Interviewer: The target is thioredoxin from Micrococcales: MTAKATTSATFEQDVLQADGPVLVDFWAEWCGPCRMVSPVLDEIAAENPDKITVLKLNVDENPDLAMKYQITSIPAMKVFDKGEVKTSIIGAKPKFALEQDLADYLK

The starting design is a 74-residue minibinder: ESFEERIRRLERRMREARERGKPILGIIFALNTLMDSAPNREARRVVRRKARELLEYARDEPITRRYLRELLRR

Predicted starting complex, target first:
Amino acid sequence: MTAKATTSATFEQDVLQADGPVLVDFWAEWCGPCRMVSPVLDEIAAENPDKITVLKLNVDENPDLAMKYQITSIPAMKVFDKGEVKTSIIGAKPKFALEQDLADYLK
Amino acid sequence: ESFEERIRRLERRMREARERGKPILGIIFALNTLMDSAPNREARRVVRRKARELLEYARDEPITRRYLRELLRR
Repeated sequence: MTAKATTSATFEQDVLQADGPVLVDFWAEWCGPCRMVSPVLDEIAAENPDKITVLKLNVDENPDLAMKYQITSIPAMKVFDKGEVKTSIIGAKPKFALEQDLADYLK
Repeated sequence: ESFEERIRRLERRMREARERGKPILGIIFALNTLMDSAPNREARRVVRRKARELLEYARDEPITRRYLRELLRR
């Protein structure tokens, strides 16, 4: 199952007001490592549907959000919970490393 | 892929963006990554030169220009 997109127009509802943890995957079209991470995040979300939601944000289409959350390189992932950034993950990683980074949410 | 090959690939993407009027924030993030991995002072100067080339393209894009200025300070 492929993760849904979020944008500047929907981010408040999709992410900040969500009822549980949301991982936002910051990406861009030309980014090869982003394409490697995306299916791994889709797998983690599919295996943990009641525990974490994964959404994707295109930085070229949403530069205001990239700046607000201080993104300077991609892929970058930020876990939001209760309207706040709780975890930041930078760079492409294999599934087991991402699962370790996300362990507090996947219990 | 060598640093020089990564620069040439980035140059192609910069040309494509200019020709098609596409946003370049993702390209600036790639320049930041190249700066992080630059093997020496000359390589860092090459990255700054590419960032300077983008200033005119981004003259009407305040967020993009802010990222470029930060990169140029590195």

Where do they meet?

Designer: On the target's loop residues Ala28 to Trp30, Val59, Asp60 and Ile71 to Ile74, and its helical Pro63, Asp64, Ala66 and Met67. Structures and outcomes here are computed, not measured, with each effect inferred by comparing modelled interfaces. Every change is in the binder, and each variant is judged against the baseline, the best design so far.

Interviewer: What about isoleucine in place of Phe29, in helix 2, which lies against the target's Val59 and Ile71 to Ile74?

Designer: Predicted affinity falls. Isoleucine reaches target Trp30 but loses Ile71, and binder Leu25 and Gly26 lose their backbone hydrogen bonds to target Asp60. The branched side chain may reseat the helix.

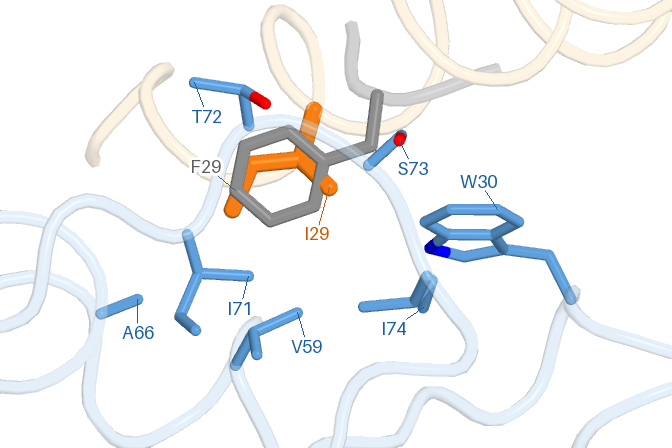
Isoleucine (orange) in place of Phe29 (gray), with target residues including Val59 and Ile71 in blue. These views use one predicted model apiece and draw its polar contacts as dashes; the description keeps to bonds found in a majority of the models.

Interviewer: And valine in place of Ile63, in helix 4, touching target Pro63, Asp64 and Met67?

Designer: A predicted loss. Valine no longer reaches Asp64, so the missing carbon probably loosens the fit.

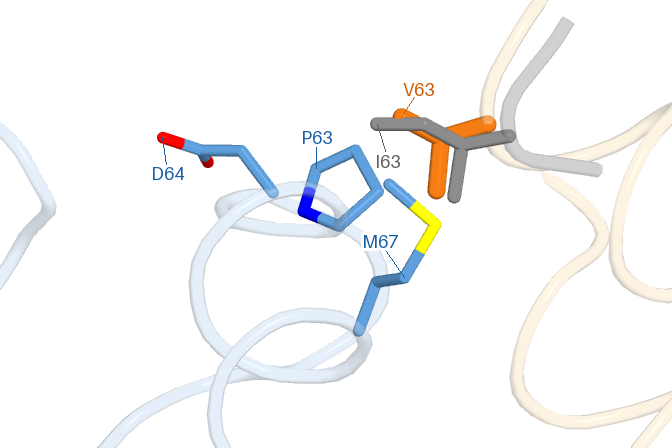
Valine in place of Ile63, with target Pro63, Asp64 and Met67.

Interviewer: Suppose leucine in place of Ile63 comes with phenylalanine in place of Leu25, whose helix 2 side chain meets target Val59 and Pro63?

Designer: That is predicted to weaken binding greatly, leaving no reliable placement on the target. Both positions adjoin target Pro63, so crowding is plausible, but neither change can be singled out.

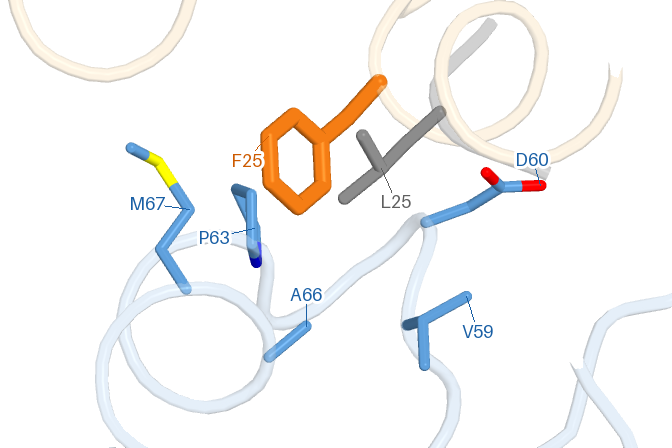
Phenylalanine in place of Leu25, with target Val59, Asp60 and Pro63.

Interviewer: How about leucine in place of Phe29, the ring between target Val59 and Ile74?

Designer: Predicted affinity is about level, and the baseline stays. Leucine touches only target Ile71, Thr72 and Ile74, and binder Tyr67 slips off Thr72. Apparently a sizeable hydrophobe can serve without being aromatic.

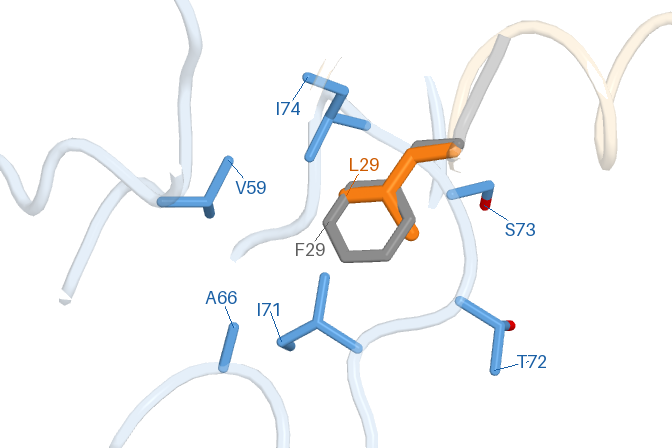
Leucine in place of Phe29, with target Ile71, Thr72 and Ile74.

Interviewer: And valine in place of Phe29, on that same patch?

Designer: A large predicted loss, with the binder's position uncertain. Valine is small and, like isoleucine, branches beside the backbone, which suits helices less well than leucine's shape does.

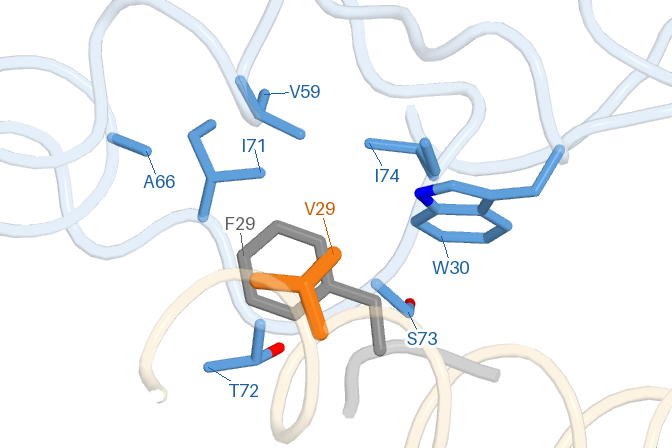
Valine in place of Phe29, with target Val59, Ile71 and Ile74.

Interviewer: Helix 4's Tyr67 hydrogen-bonds to the target backbone at Ala66, Met67 and Ile71, and rests against Met67, Ile71 and Thr72. What does tryptophan in its place do?

Designer: Predicted affinity falls sharply, and no dependable complex emerges. The larger ring lacks the hydroxyl and probably cannot fit the same way.

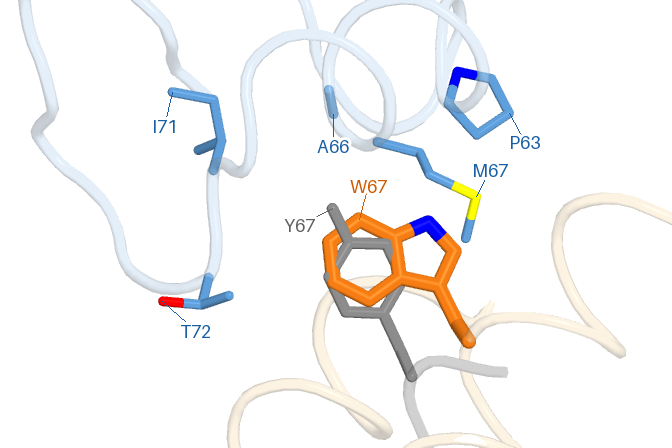
Tryptophan in place of Tyr67, with target Ala66, Met67 and Ile71.

Interviewer: What of methionine in place of neighbouring Arg66, which leans on target Met67?

Designer: It is predicted to diminish binding greatly, leaving the arrangement unresolved. Methionine could make a similar nonpolar contact, so perhaps charge matters, though the contacts don't show why.

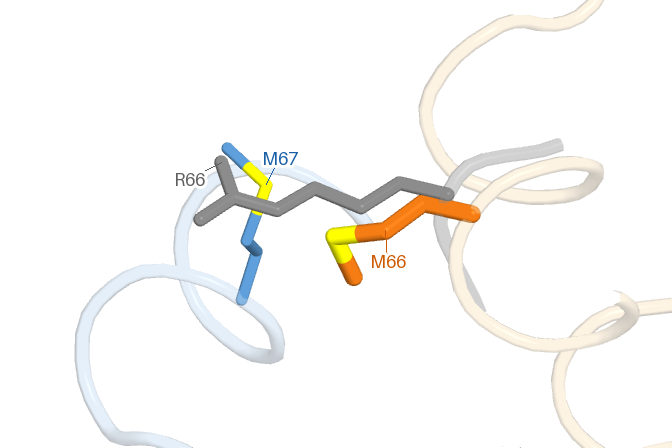
Methionine in place of Arg66, with target Met67.

Interviewer: Take phenylalanine in place of Arg13, which meets target Trp30 from helix 1, with valine in place of Thr33, which grazes target Ser73 from helix 2.

Designer: A predicted gain, and the pair enters the baseline. Each keeps the same partner. An aromatic ring may suit Trp30 better, but either change could be responsible.

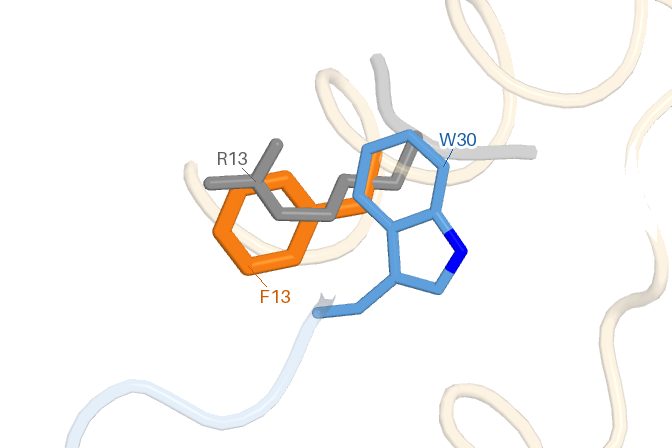
Phenylalanine in place of Arg13, with target Trp30.

Interviewer: On this baseline, what about valine in place of Ile63, still against target Pro63, Asp64 and Met67?

Designer: Predicted affinity drops steeply. Contact with Asp64 again disappears, suggesting that isoleucine's reach matters.

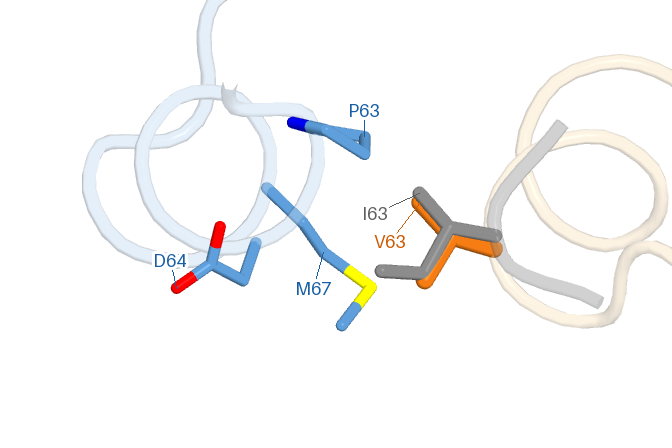
Valine in place of Ile63, beside target Pro63, Asp64 and Met67.

Interviewer: Now arginine in place of Ala17, which skims target Trp30 from helix 1, plus phenylalanine in place of Ile27, which presses on it from helix 2?

Designer: Together they are predicted to weaken binding severely, with no trustworthy docking. Added bulk may crowd Trp30, though the effects aren't separable.

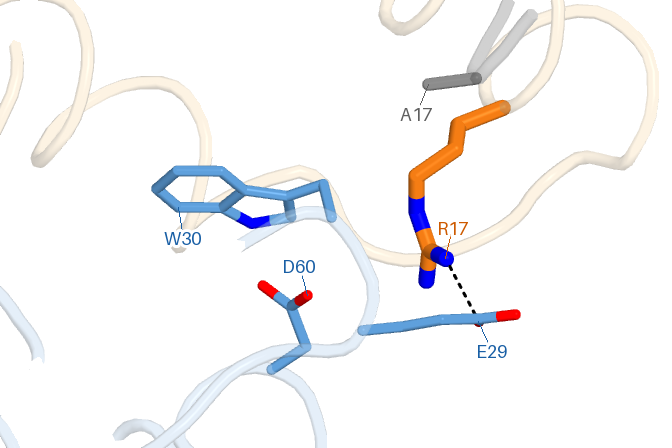
Arginine in place of Ala17, with target Glu29, Trp30 and Asp60.

Interviewer: And alanine in place of both Ser37 in helix 2 and Val46 in helix 3, neither in steady contact with the target?

Designer: A predicted loss. The alanines also stay clear. Binder Arg66 gains contact with target Met67, while binder Tyr67 loses its hydrogen bond there. Any cause is probably indirect.

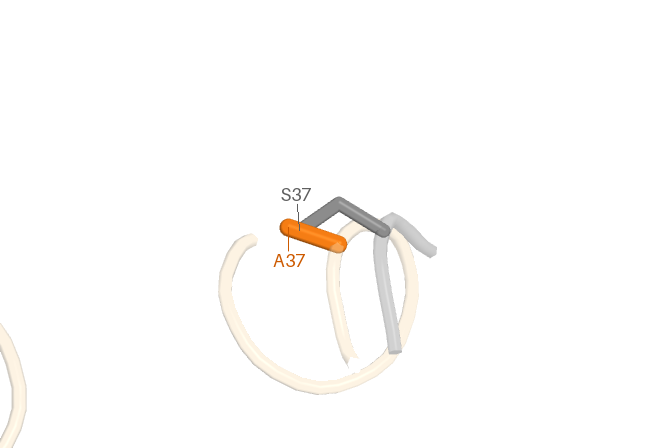
Alanine in place of Ser37, with no target residue close enough to draw.

Interviewer: What if alanine in place of that remote Val46 accompanies valine in place of Ile63, over the target's helix?

Designer: Predicted affinity falls a long way. Val63 retains only target Met67. That change was already costly alone, so Ala46 need not be to blame.

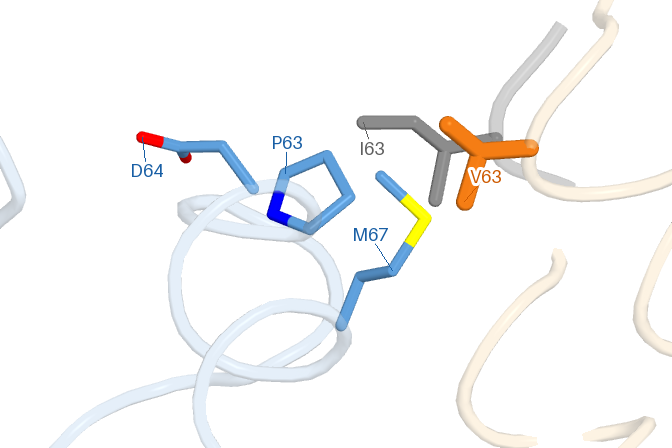
Valine in place of Ile63, near target Pro63, Asp64 and Met67.

Interviewer: How does serine in place of Thr64 fare, a helix 4 residue with no lasting target contact?

Designer: It is predicted to boost binding greatly, and joins the baseline. Serine makes no steady contact either. Binder Arg66 gains target Met67 and binder Tyr67 loses its bond there, but the same shifts accompanied the double-alanine loss, so they don't explain this gain.

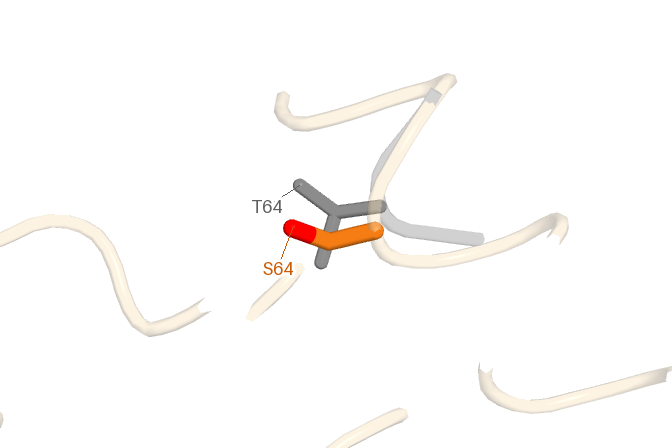
Serine in place of Thr64, with no target residue near enough to draw.

Interviewer: What about valine in place of Ala17, which now sits against target Trp30?

Designer: A large predicted loss. Valine still touches Trp30, but binder Ile27 no longer does. As with the arginine variant, space here seems tight.

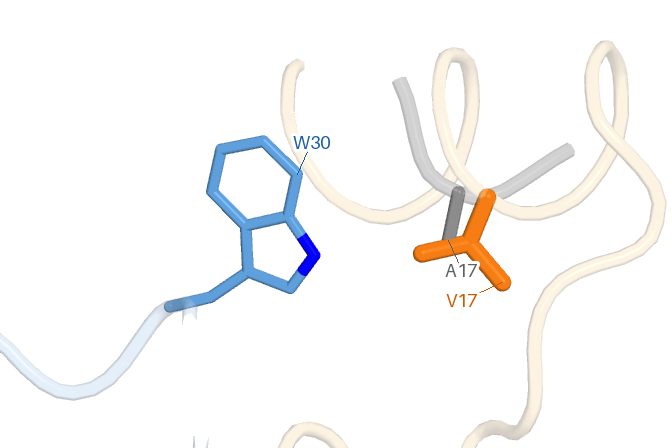
Valine in place of Ala17, with target Trp30.

Interviewer: And glutamate in place of Ile24, a loop residue just brushing target Asp60?

Designer: That is predicted to diminish binding sharply. Glutamate comes up against Asp60, and the negative charges probably repel. Binder Pro23 loses contact with Asp60, and binder Arg20 loses its salt bridge to target Glu29.

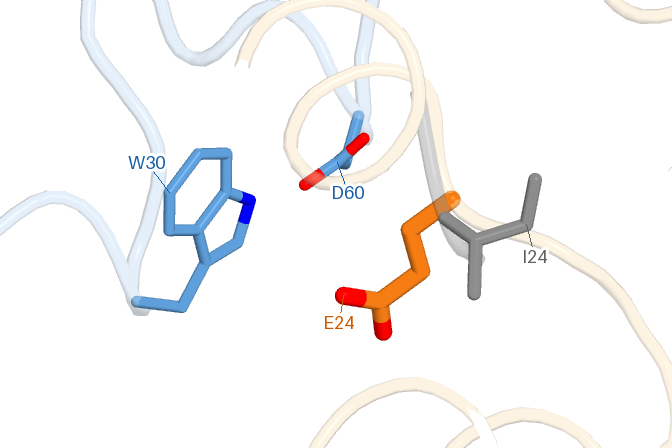
Glutamate in place of Ile24, with target Trp30 and Asp60.

Interviewer: Then valine in place of Ile24, at that same edge of Asp60?

Designer: Predicted affinity rises, and Val24 is carried forward. It too only grazes target Asp60. A smaller, uncharged residue may suit the loop, but the contacts offer no clear explanation.

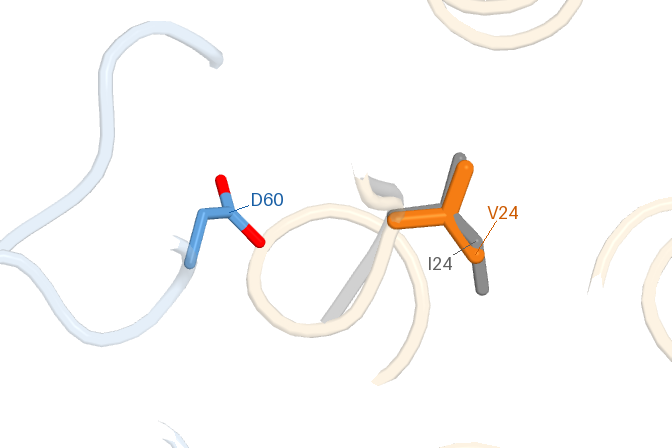
Valine in place of Ile24, with target Asp60.

Interviewer: What about phenylalanine in place of Tyr67, now hydrogen-bonded to the target backbone at Ala66 and Ile71?

Designer: It is predicted to weaken binding. Without the hydroxyl both bonds go, and the ring touches only target Met67, leaving Ile71 and Thr72. The hydroxyl probably holds the ring in position.

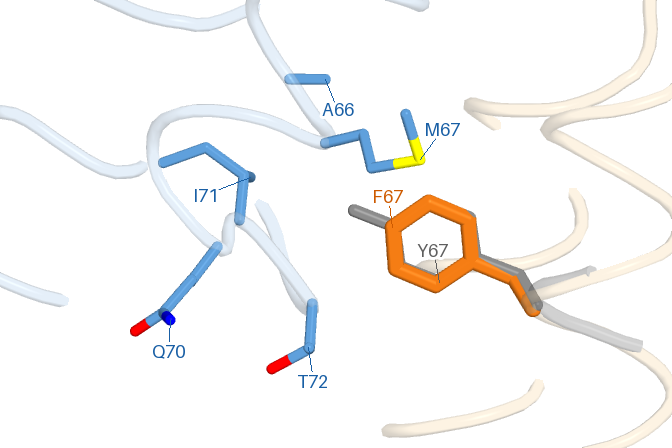
Phenylalanine in place of Tyr67, with target Ala66, Met67 and Ile71.

Interviewer: And valine in place of Phe29, whose contacts now include target Ala66 alongside Val59 and Ile71 to Ile74?

Designer: A large predicted loss, again without a credible bound arrangement. The other changes apparently cannot compensate for so small a side chain.

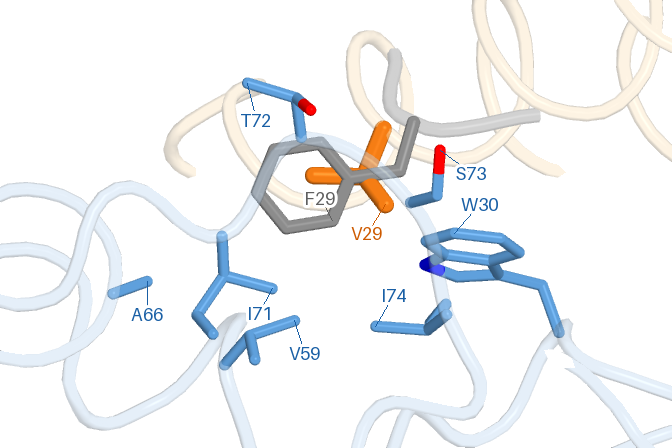
Valine in place of Phe29, with target Val59, Ala66 and Ile74.

Interviewer: Which design comes out best overall?

Designer: The one carrying Phe13, Val24, Val33 and Ser64, a large predicted gain over the start, with a confidently modelled interface.

Its sequence is: ESFEERIRRLERFMREARERGKPVLGIIFALNVLMDSAPNREARRVVRRKARELLEYARDEPISRRYLRELLRR

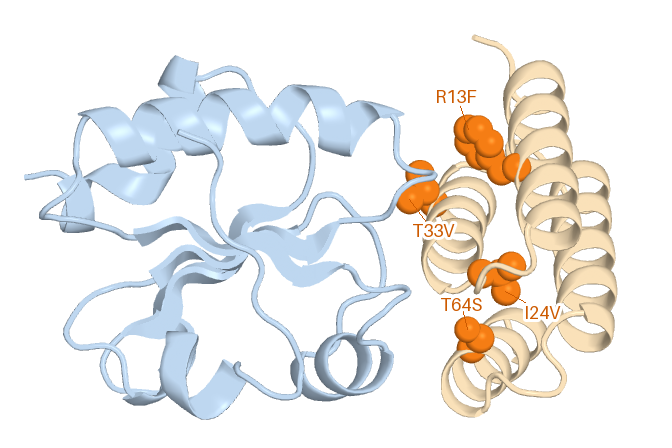
The final complex, target pale blue and binder pale orange, with side chains that differ from the start as orange spheres.

Interviewer: What does this target want from a binder?

Designer: The predictions favor phenylalanine or leucine at binder position 29, against the target's Ile71 to Ile74 loop, and tyrosine at 67 to bond with the target backbone. They favor keeping Ile63 and Arg66 against target Met67, and a small alanine at 17 beside Ile27 at target Trp30. The binder backbone at Leu25 and Gly26 bonds to target Asp60, Asn32 bonds to target Thr72, and Arg20 pairs with target Glu29.

Phe13 and Val33 are favored as a pair, and Val24 and Ser64 individually, despite little or no target contact. The predictions argue against valine or isoleucine at 29, shortening Ile63, replacing Tyr67 with another aromatic, adding bulk at 17, and placing negative charge beside target Asp60.